# Mutating a minibinder against a luciferase-like domain-containing protein

Target sequence: MRAAVSIGLAGTTDHDLLRALAPRLERLGFDGVWLNDVPGGDSLAGLRAVAEVTDRLRLATGVIPLDRQPAASLDLGGLPVERTTVGIGSGGSRHPLGVVADGIAELRGRTDAAIAVGALGPRMRRLAARQADAVVLNWLTPAAAEQAMAELRRDAGDRADRVRGVLYVRTIADAAARAALRREADRYGSFPSYAANFARLGVQPMDATIDRGERLAAYDVVDEVVLRAITADGTLDELERFADEAARWRTSLA

Starting binder: MKLTDEDLKELYYLMFGGYPPGPNDYENHKKADKAYEKAKKEFGLEDLVKKVEDFGNKHEDEDFD

A model of the two together, with the target as the first chain:
């Protein structure tokens, strides 16, 4: 695969679990770990826990909602700048483009870390293509991802530094997790923005998942695939097996 | 059902705005969610998407932010 392959975990993942898992992710040759922000979690603190036990693994939030956590308030201390990507999004803001544009400007004044922007709709994708270091895409089929990447290149224009296209894909490595994957897909398909996106694309949420290893190769149309790990019970043992299997998928594409 | 321009703008933000809210962010949009569900039942999802998208396209020169 030419695309980088990273592992995605919930920002609520226990920090001792992150410390136990992250060295394995690094040894297996994954490019990075992405923690998504949810209420009750602290994705930056989770990344600090990963940083403590890794030397090279890239560290990213995917993504911090700026309406709940303003860019000026983010605690970026203790993160190795050269390995860190601060992923942001508008959250539930009623001024999503403005909040994100202001957030990028604020973070550029505070850190040299890369900035990623979560974007599903075309206006946010264009803003991210012009002003961010990466665009975080979500819930796209391989065909839709290829089209989104073409749009990203077009929206970036003559920009000297290439913006990265990063795609989150809900992924299972074990059939025991299929019910959890379907629940996740159904939940996202019920939310207006995702439902509208799926309707516009003419696809179902499950079409935008990796429910078997053979599907990974089709996503080699983006710059980075984040395998968002779905397991039956969220245990360390399940996540270690997930990482081992995903690494085998990546190697078999050679 | 009649969708006002304010309804369509709210639906546009909910359905086509920047990075859409994650599942845990929709509490901040409960009123818009109720309007969305009512409109979806009235028009069907595909027709609603087109109505809201057409509204956004007709106002593409306006700053919705």
């Amino acid at each position: 695969m030419r695309a980088a392959v990273s592992i995605g975990l919930a920002g609520t993942t226990d920090h001792d679990l992150l410390r136990a898992l992250a060295p394995r992710l690094e040894r297996l040759g994954f490019d990075g770990v992405w923690l998504n922000d949810v209420p009750g979690g602290d994705s930056l603190a989770g990344l600090r826990a990963v940083a403590e036990v890794t030397d090279r693994l890239r560290l990213a939030t995917g993504v911090i909602p700026l309406d709940r956590q303003p860019a000026a308030s983010l605690d970026l201390g203790g993160l190795p700048v050269e390995r860190t990507t601060v992923g942001i999004g508008s959250g539930g803001s009623r001024h999503p483009l403005g909040v994100v544009a202001d957030g990028i400007a604020e973070l550029r004044g505070r850190t040299d870390a890369a900035i990623a922007v979560g974007a599903l709709g075309p206006r946010m994708r264009r803003l991210a293509a012009r002003q961010a270091d990466a665009v975080v895409l979500n819930w796209l089929t391989p065909a839709a991802a290829e089209q989104a990447m073409a749009e990203l290149r077009r929206d970036a224009g003559d920009r000297a530094d290439r913006v990265r296209g990063v795609l989150y894909v809900r992924t299972i490595a074990d059939a025991a997790a299929r019910a959890a994957l379907r629940r996740e897909a159904d939940r996202y398909g019920s939310f207006p923005s995702y439902a509208a996106n799926f309707a516009r694309l003419g696809v179902q949420p499950m079409d935008a998942t990796i429910d078997r290893g053979e599907r990974l190769a089709a996503y080699d149309v983006v710059d980075e695939v984040v395998l968002r790990a779905i397991t039956a019970d969220g245990t360390l043992d399940e996540l270690e097996r997930f990482a081992d299997e995903a690494a085998r998928w990546r190697t078999s594409l050679a | 059902m009649k969708l006002t321009d304010e309804d369509l703008k709210e639906l546009y933000y909910l359905m086509f705005g920047g990075y859409p809210p994650g599942p845990n962010d929709y509490e901040n949009h409960k009123k818009a969610d109720k309007a969305y569900e009512k409109a979806k039942k009235e028009f069907g999802l595909e027709d609603l998407v087109k109505k809201v998208e057409d509204f956004g396209n007709k106002h593409e020169d306006e700053d919705f932010d």

The site on this luciferase-like protein combines nonpolar patches (P96 and L97; F191, P192, A195, A196 and A199), glycine-rich loops and several arginines, including R123 and R200. The 65-residue binder meets it with three helices and their loops.

All structures and outcomes here are computed predictions, untested by experiment. Each variant is compared with the running best, initially the starting binder.

## Y26L

Q: In the binder's second helix, Y26 rests against target F191. How does leucine fare there?

A: Predicted affinity decreases. No reliable pose emerges, but the aromatic ring may suit F191 better than a shorter, branched chain does.

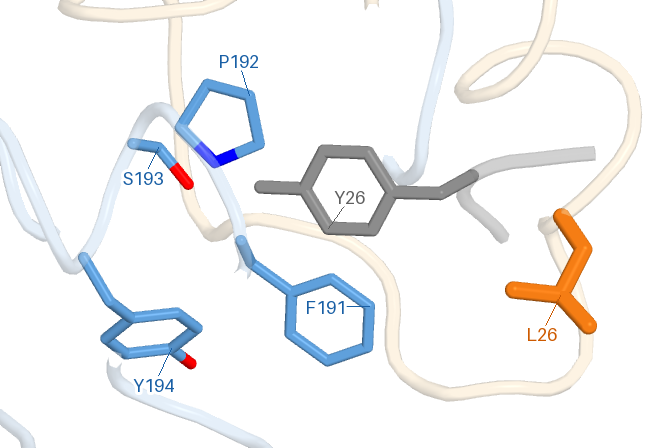
Y26L near target F191 and P192, with the old side chain gray, the new one orange and target residues blue. Only one of the repeated predictions is pictured each time, with dashes for its possible hydrogen bonds; only those that persist from model to model count as bonds in the text.

## P20T

Q: Binder loop residue P20 sits against target L120 and S193. What does threonine do?

A: The mutation is predicted to be harmless, but is not kept. Threonine only grazes target G91, S193 and Y194, suggesting that proline's closer fit is dispensable.

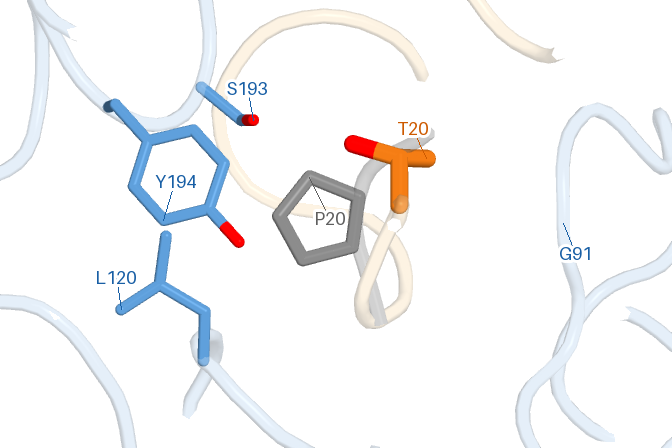
P20T with target G91, L120, S193 and Y194.

## G18E

Q: In the same loop, G18 skims target S90, L120, G121 and M124. What if it becomes glutamate?

A: The variant ranks lower and cannot be placed with confidence. There may be little room here for a charged side chain, or the loop may need glycine's flexibility.

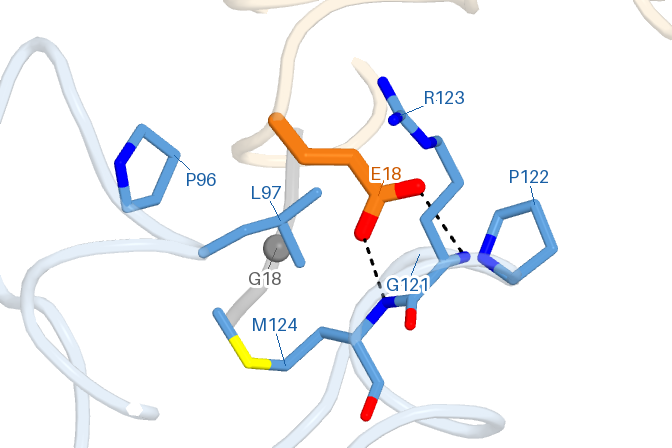
G18E near target G121, R123 and M124.

## E60P

Q: E60, in the binder's tail, lightly touches target R123. Does proline change the outcome?

A: The ranking is about the same, so E60 stays. Proline's backbone hydrogen-bonds to target R123 and R126. Binder Y13 gains contact with target R94 while binder H29 loses its packing against target G92, so the changes may cancel.

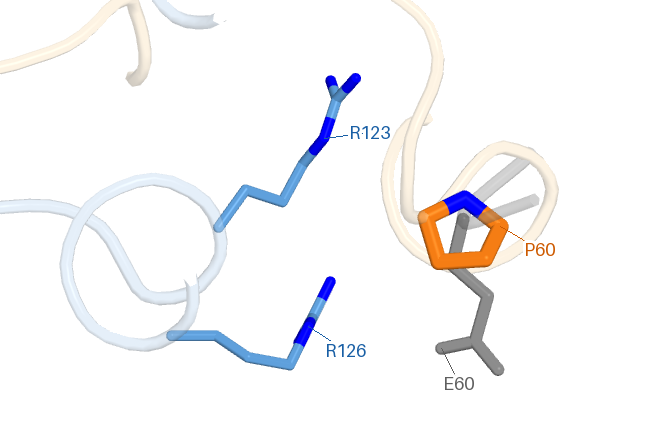
E60P with target R123 and R126, the old binder overlaid on the new pose.

## Y36F

Q: Y36, in the binder's second helix, leans on target P192. What happens without its hydroxyl?

A: Predicted affinity decreases sharply, and no dependable pose is found. The hydroxyl appears to matter, though the contact with P192 does not explain why.

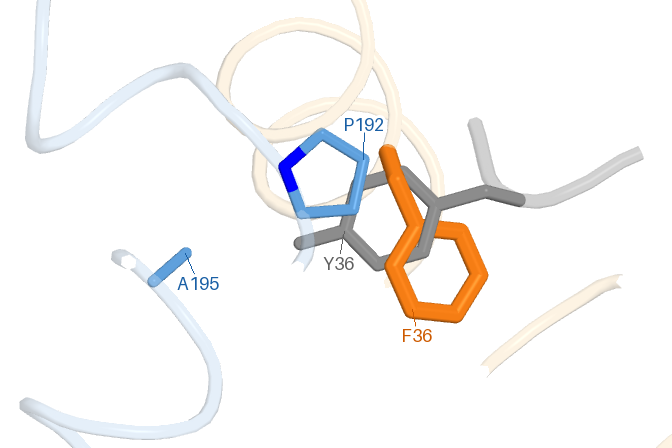
Y36F overlaid on the earlier pose, near target P192 and A195.

## Y36R

Q: How does arginine compare with that tyrosine beside target P192?

A: It ranks far lower, with its placement uncertain. A flexible, charged chain probably cannot reproduce the way a ring lies against proline.

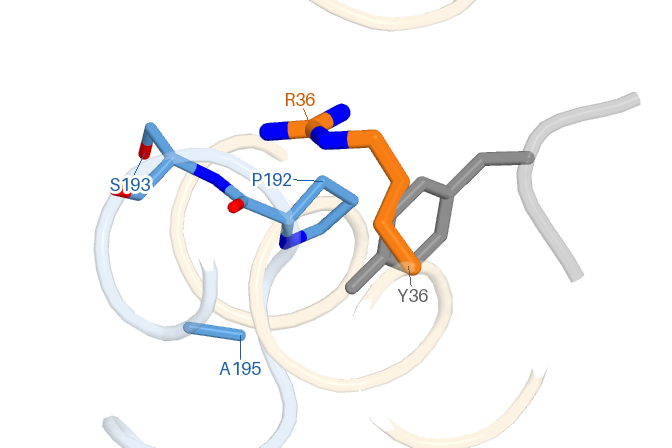
Y36R overlaid on the earlier pose, near target P192, S193 and A195.

## Y36K

Q: What if lysine takes Y36's place against target P192?

A: This variant is expected to be a much weaker binder, again without a reliable pose. Together, these replacements suggest that the position needs both ring and hydroxyl.

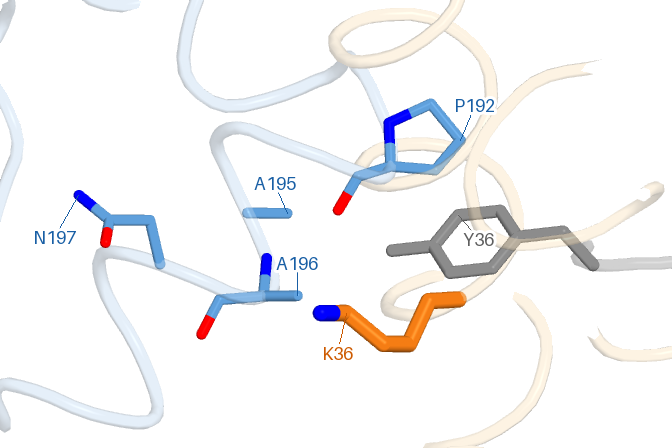
Y36K overlaid on the earlier pose, near target P192 and A195.

## E60Y

Q: Binder E60 only brushes target R123. What does tyrosine do in its place?

A: The mutation is predicted to be very harmful, and leaves the pose unresolved. Since proline is tolerated, tyrosine's bulk is a likelier cause than the lost charge.

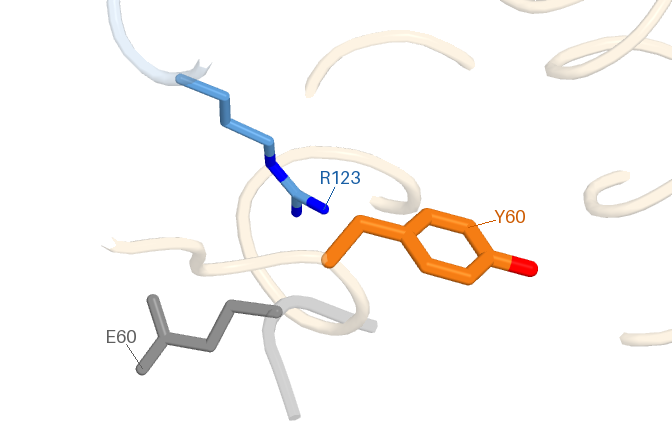
E60Y overlaid on the earlier pose, beside target R123.

## E53M

Q: E53, in the binder's third helix, just reaches target R200. How does methionine compare?

A: Predicted affinity increases, and this variant becomes the running best. M53 lies against R200, while binder Y13 gains contacts with target S93 and R94, including a hydrogen bond to the S93 backbone. Methionine probably suits the hydrocarbon stem of arginine.

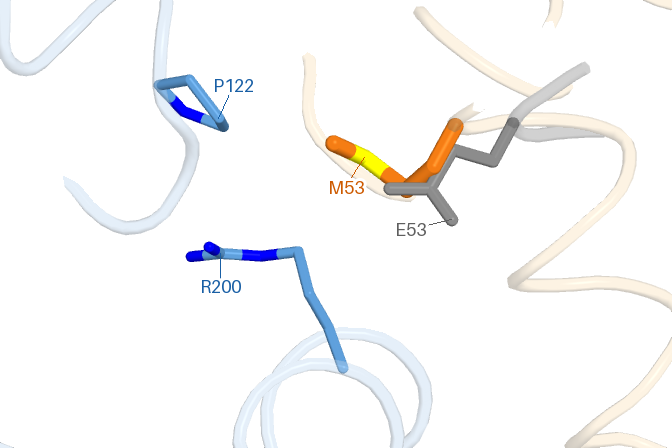
E53M with target P122 and R200.

## E60M

Q: Binder E60 now grazes target R123 and R126. What does methionine do here?

A: The modelled interaction gets weaker. M60 contacts target P122, R123 and R126, and binder D61 forms a salt bridge with R126. However, binder Y12 loses its hydrogen bond to R123, and binder M15 and F16 lose contacts with target N197. Those losses may outweigh the gains.

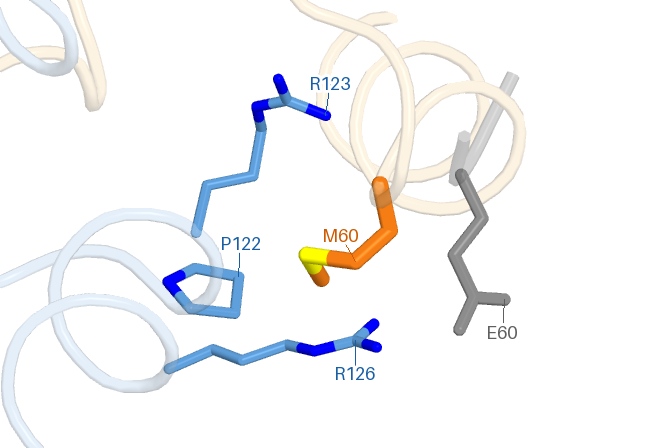
E60M with target P122, R123 and R126.

## G17L

Q: Binder loop residue G17 makes glancing contact with target P96, L97 and M124. What if it becomes leucine?

A: The modelled interaction gets much stronger, and G17L joins E53M in the running best. Leucine nestles against target P96, L97 and R123, likely burying nonpolar surface that glycine leaves open. Binder P20 and D65 also gain packing against target S93's distant neighbour across the site, S193, and P96, respectively.

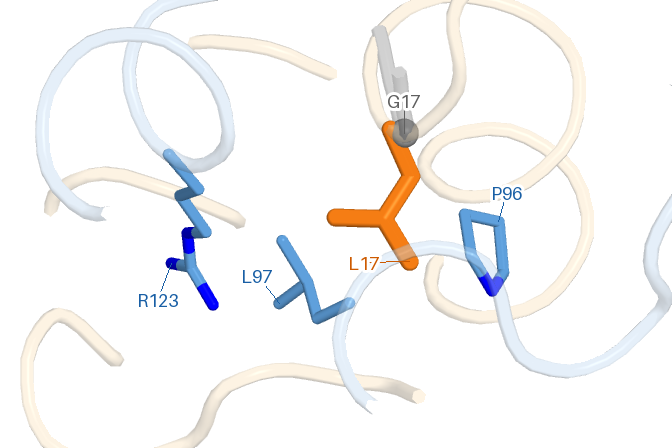
G17L with target P96, L97 and R123.

## F64E

Q: F64, in the binder's tail, lies against target R123. How does glutamate fare beside that positive charge?

A: The variant ranks lower. E64 finds no lasting partner, and binder H59 and E62 lose backbone hydrogen bonds to R123. The ring probably helps hold the tail in place.

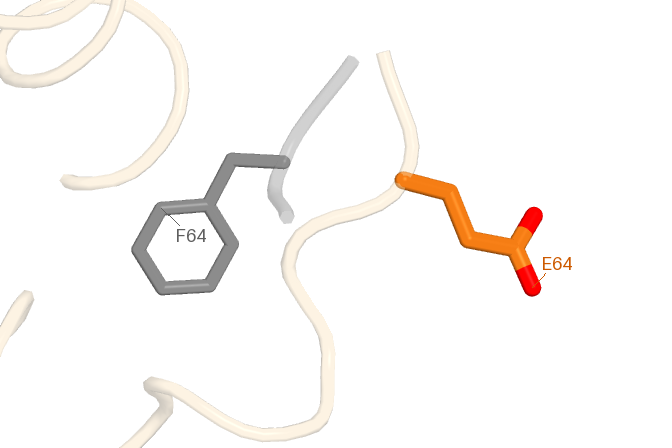
F64E, with the old binder overlaid on the new pose and no target residue near enough to draw.

## Y19F

Q: Binder loop residue Y19 fits against target V63, G118, A119 and L120, and hydrogen-bonds to N138. What changes with phenylalanine?

A: Predicted affinity is essentially unchanged, and Y19 stays. The N138 bond disappears, as does one from binder P20 to target Y194. The ring's contacts and the backbone bonds to target S90 and G91 persist, and seem to matter more.

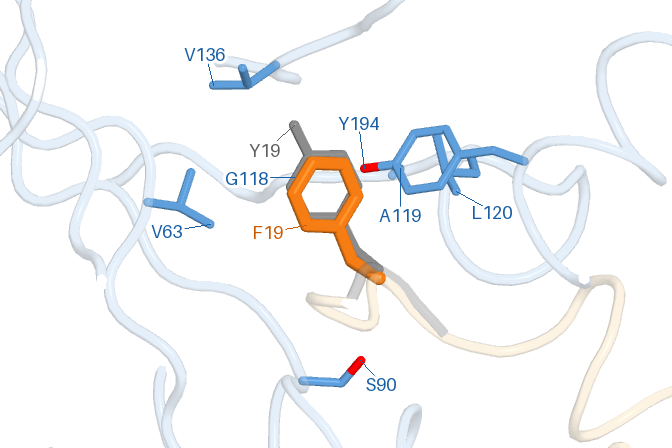
Y19F with target V63, S90, G118, A119 and L120.

## M53K

Q: Binder M53 rests on target R200. What does the similarly long lysine do?

A: Predicted affinity decreases steeply. There is no trustworthy pose to inspect, but repulsion between lysine and R200 is a plausible cause.

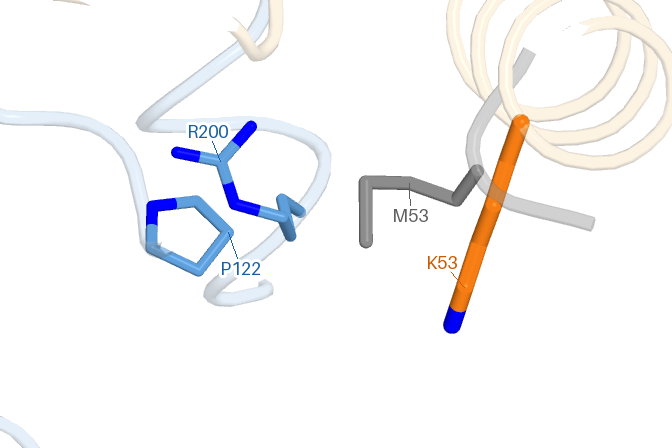
M53K with target P122 and R200.

## M15T

Q: M15, in the binder's first helix, contacts target A196, and its backbone hydrogen-bonds to N197. How does threonine compare?

A: It ranks far lower. T15 touches target S193 instead, binder L14 loses target P192, and binder Y19 loses contacts with target G91 and L120. The short, branched side chain may shift how the helix and following loop sit.

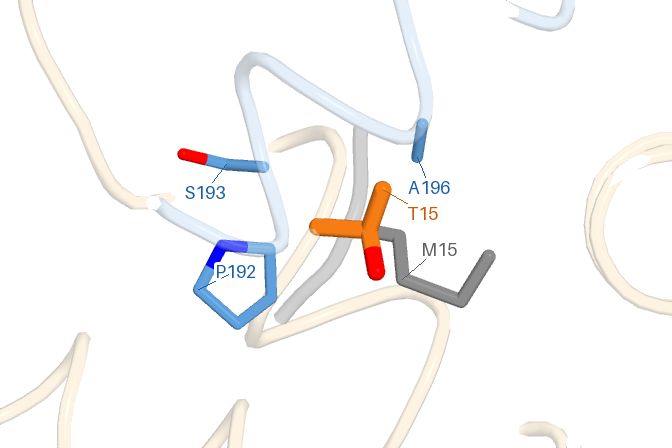
M15T with target P192, S193 and A196.

## F16Y

Q: Next along that helix, F16 presses against target A196, N197 and R200. What does adding a hydroxyl do?

A: The mutation is predicted to be strongly harmful. Tyrosine keeps only the A196 contact, and binder M15 loses its bond to N197. The space may be too snug for an extra polar group.

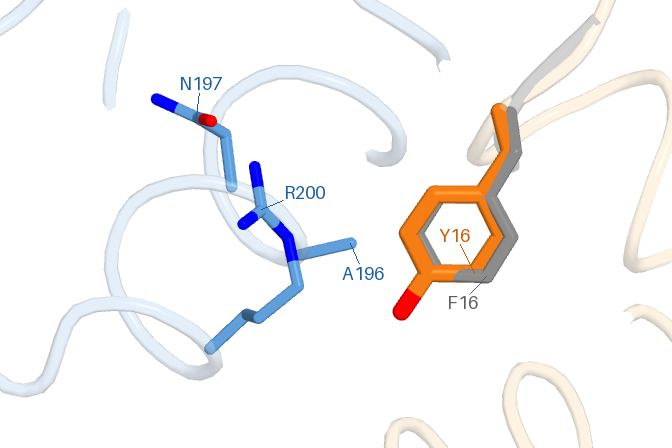
F16Y with target A196, N197 and R200.

## L45D

Q: L45, in the binder's third helix, covers target A195 and A199. What happens with aspartate?

A: The modelled interaction gets far weaker, with no clear pose. Alanine methyl groups offer a charge no partner, and aspartate may also destabilize the helix.

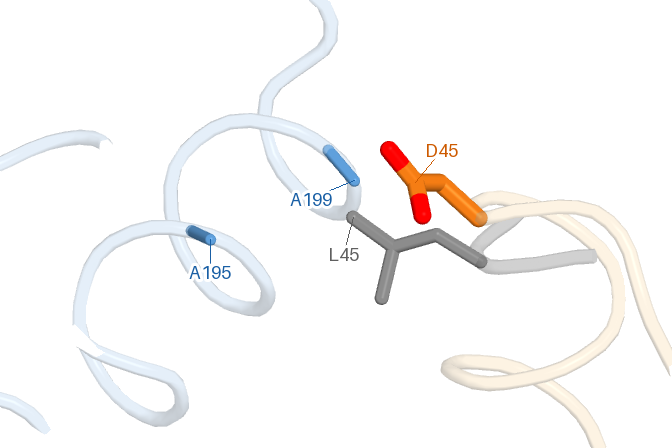
L45D with target A195 and A199.

## The final design

The best design carries G17L and E53M, and ranks far higher than the start.

Final sequence: MKLTDEDLKELYYLMFLGYPPGPNDYENHKKADKAYEKAKKEFGLEDLVKKVMDFGNKHEDEDFD

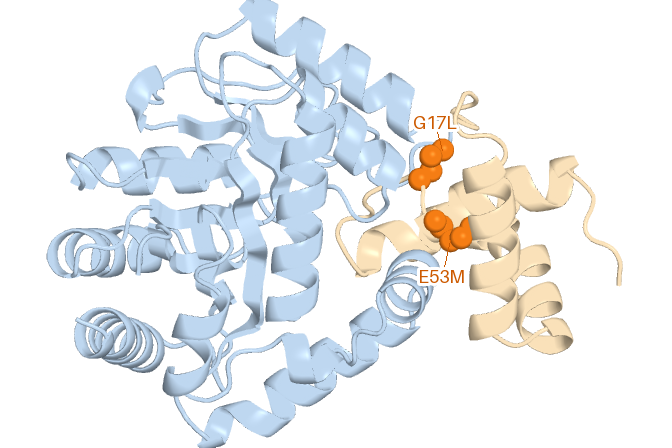
The final complex, with the target pale blue, the binder pale orange and the G17L and E53M side chains as orange spheres.

## What this target wants

The predictions favor nonpolar side chains, even beside the target's arginines: leucine at binder position 17 against target P96, L97 and R123, methionine at 53 against R200, and phenylalanine at 64 against R123.

Along the target's F191 to R200 stretch, they favor keeping binder M15, F16 and L45 hydrophobic and their present size, with tyrosines at 26 and especially 36. In the binder's loop, glycine suits 18, either tested aromatic ring serves at 19, and 20 accepts proline or threonine.

They disfavor the charged replacements tried at binder positions 18, 36, 45, 53 and 64, as well as tyrosine or methionine at 60. Hydroxyls need judging site by site: the one at 36 appears necessary, the one at 19 optional, and one at 16 is best avoided.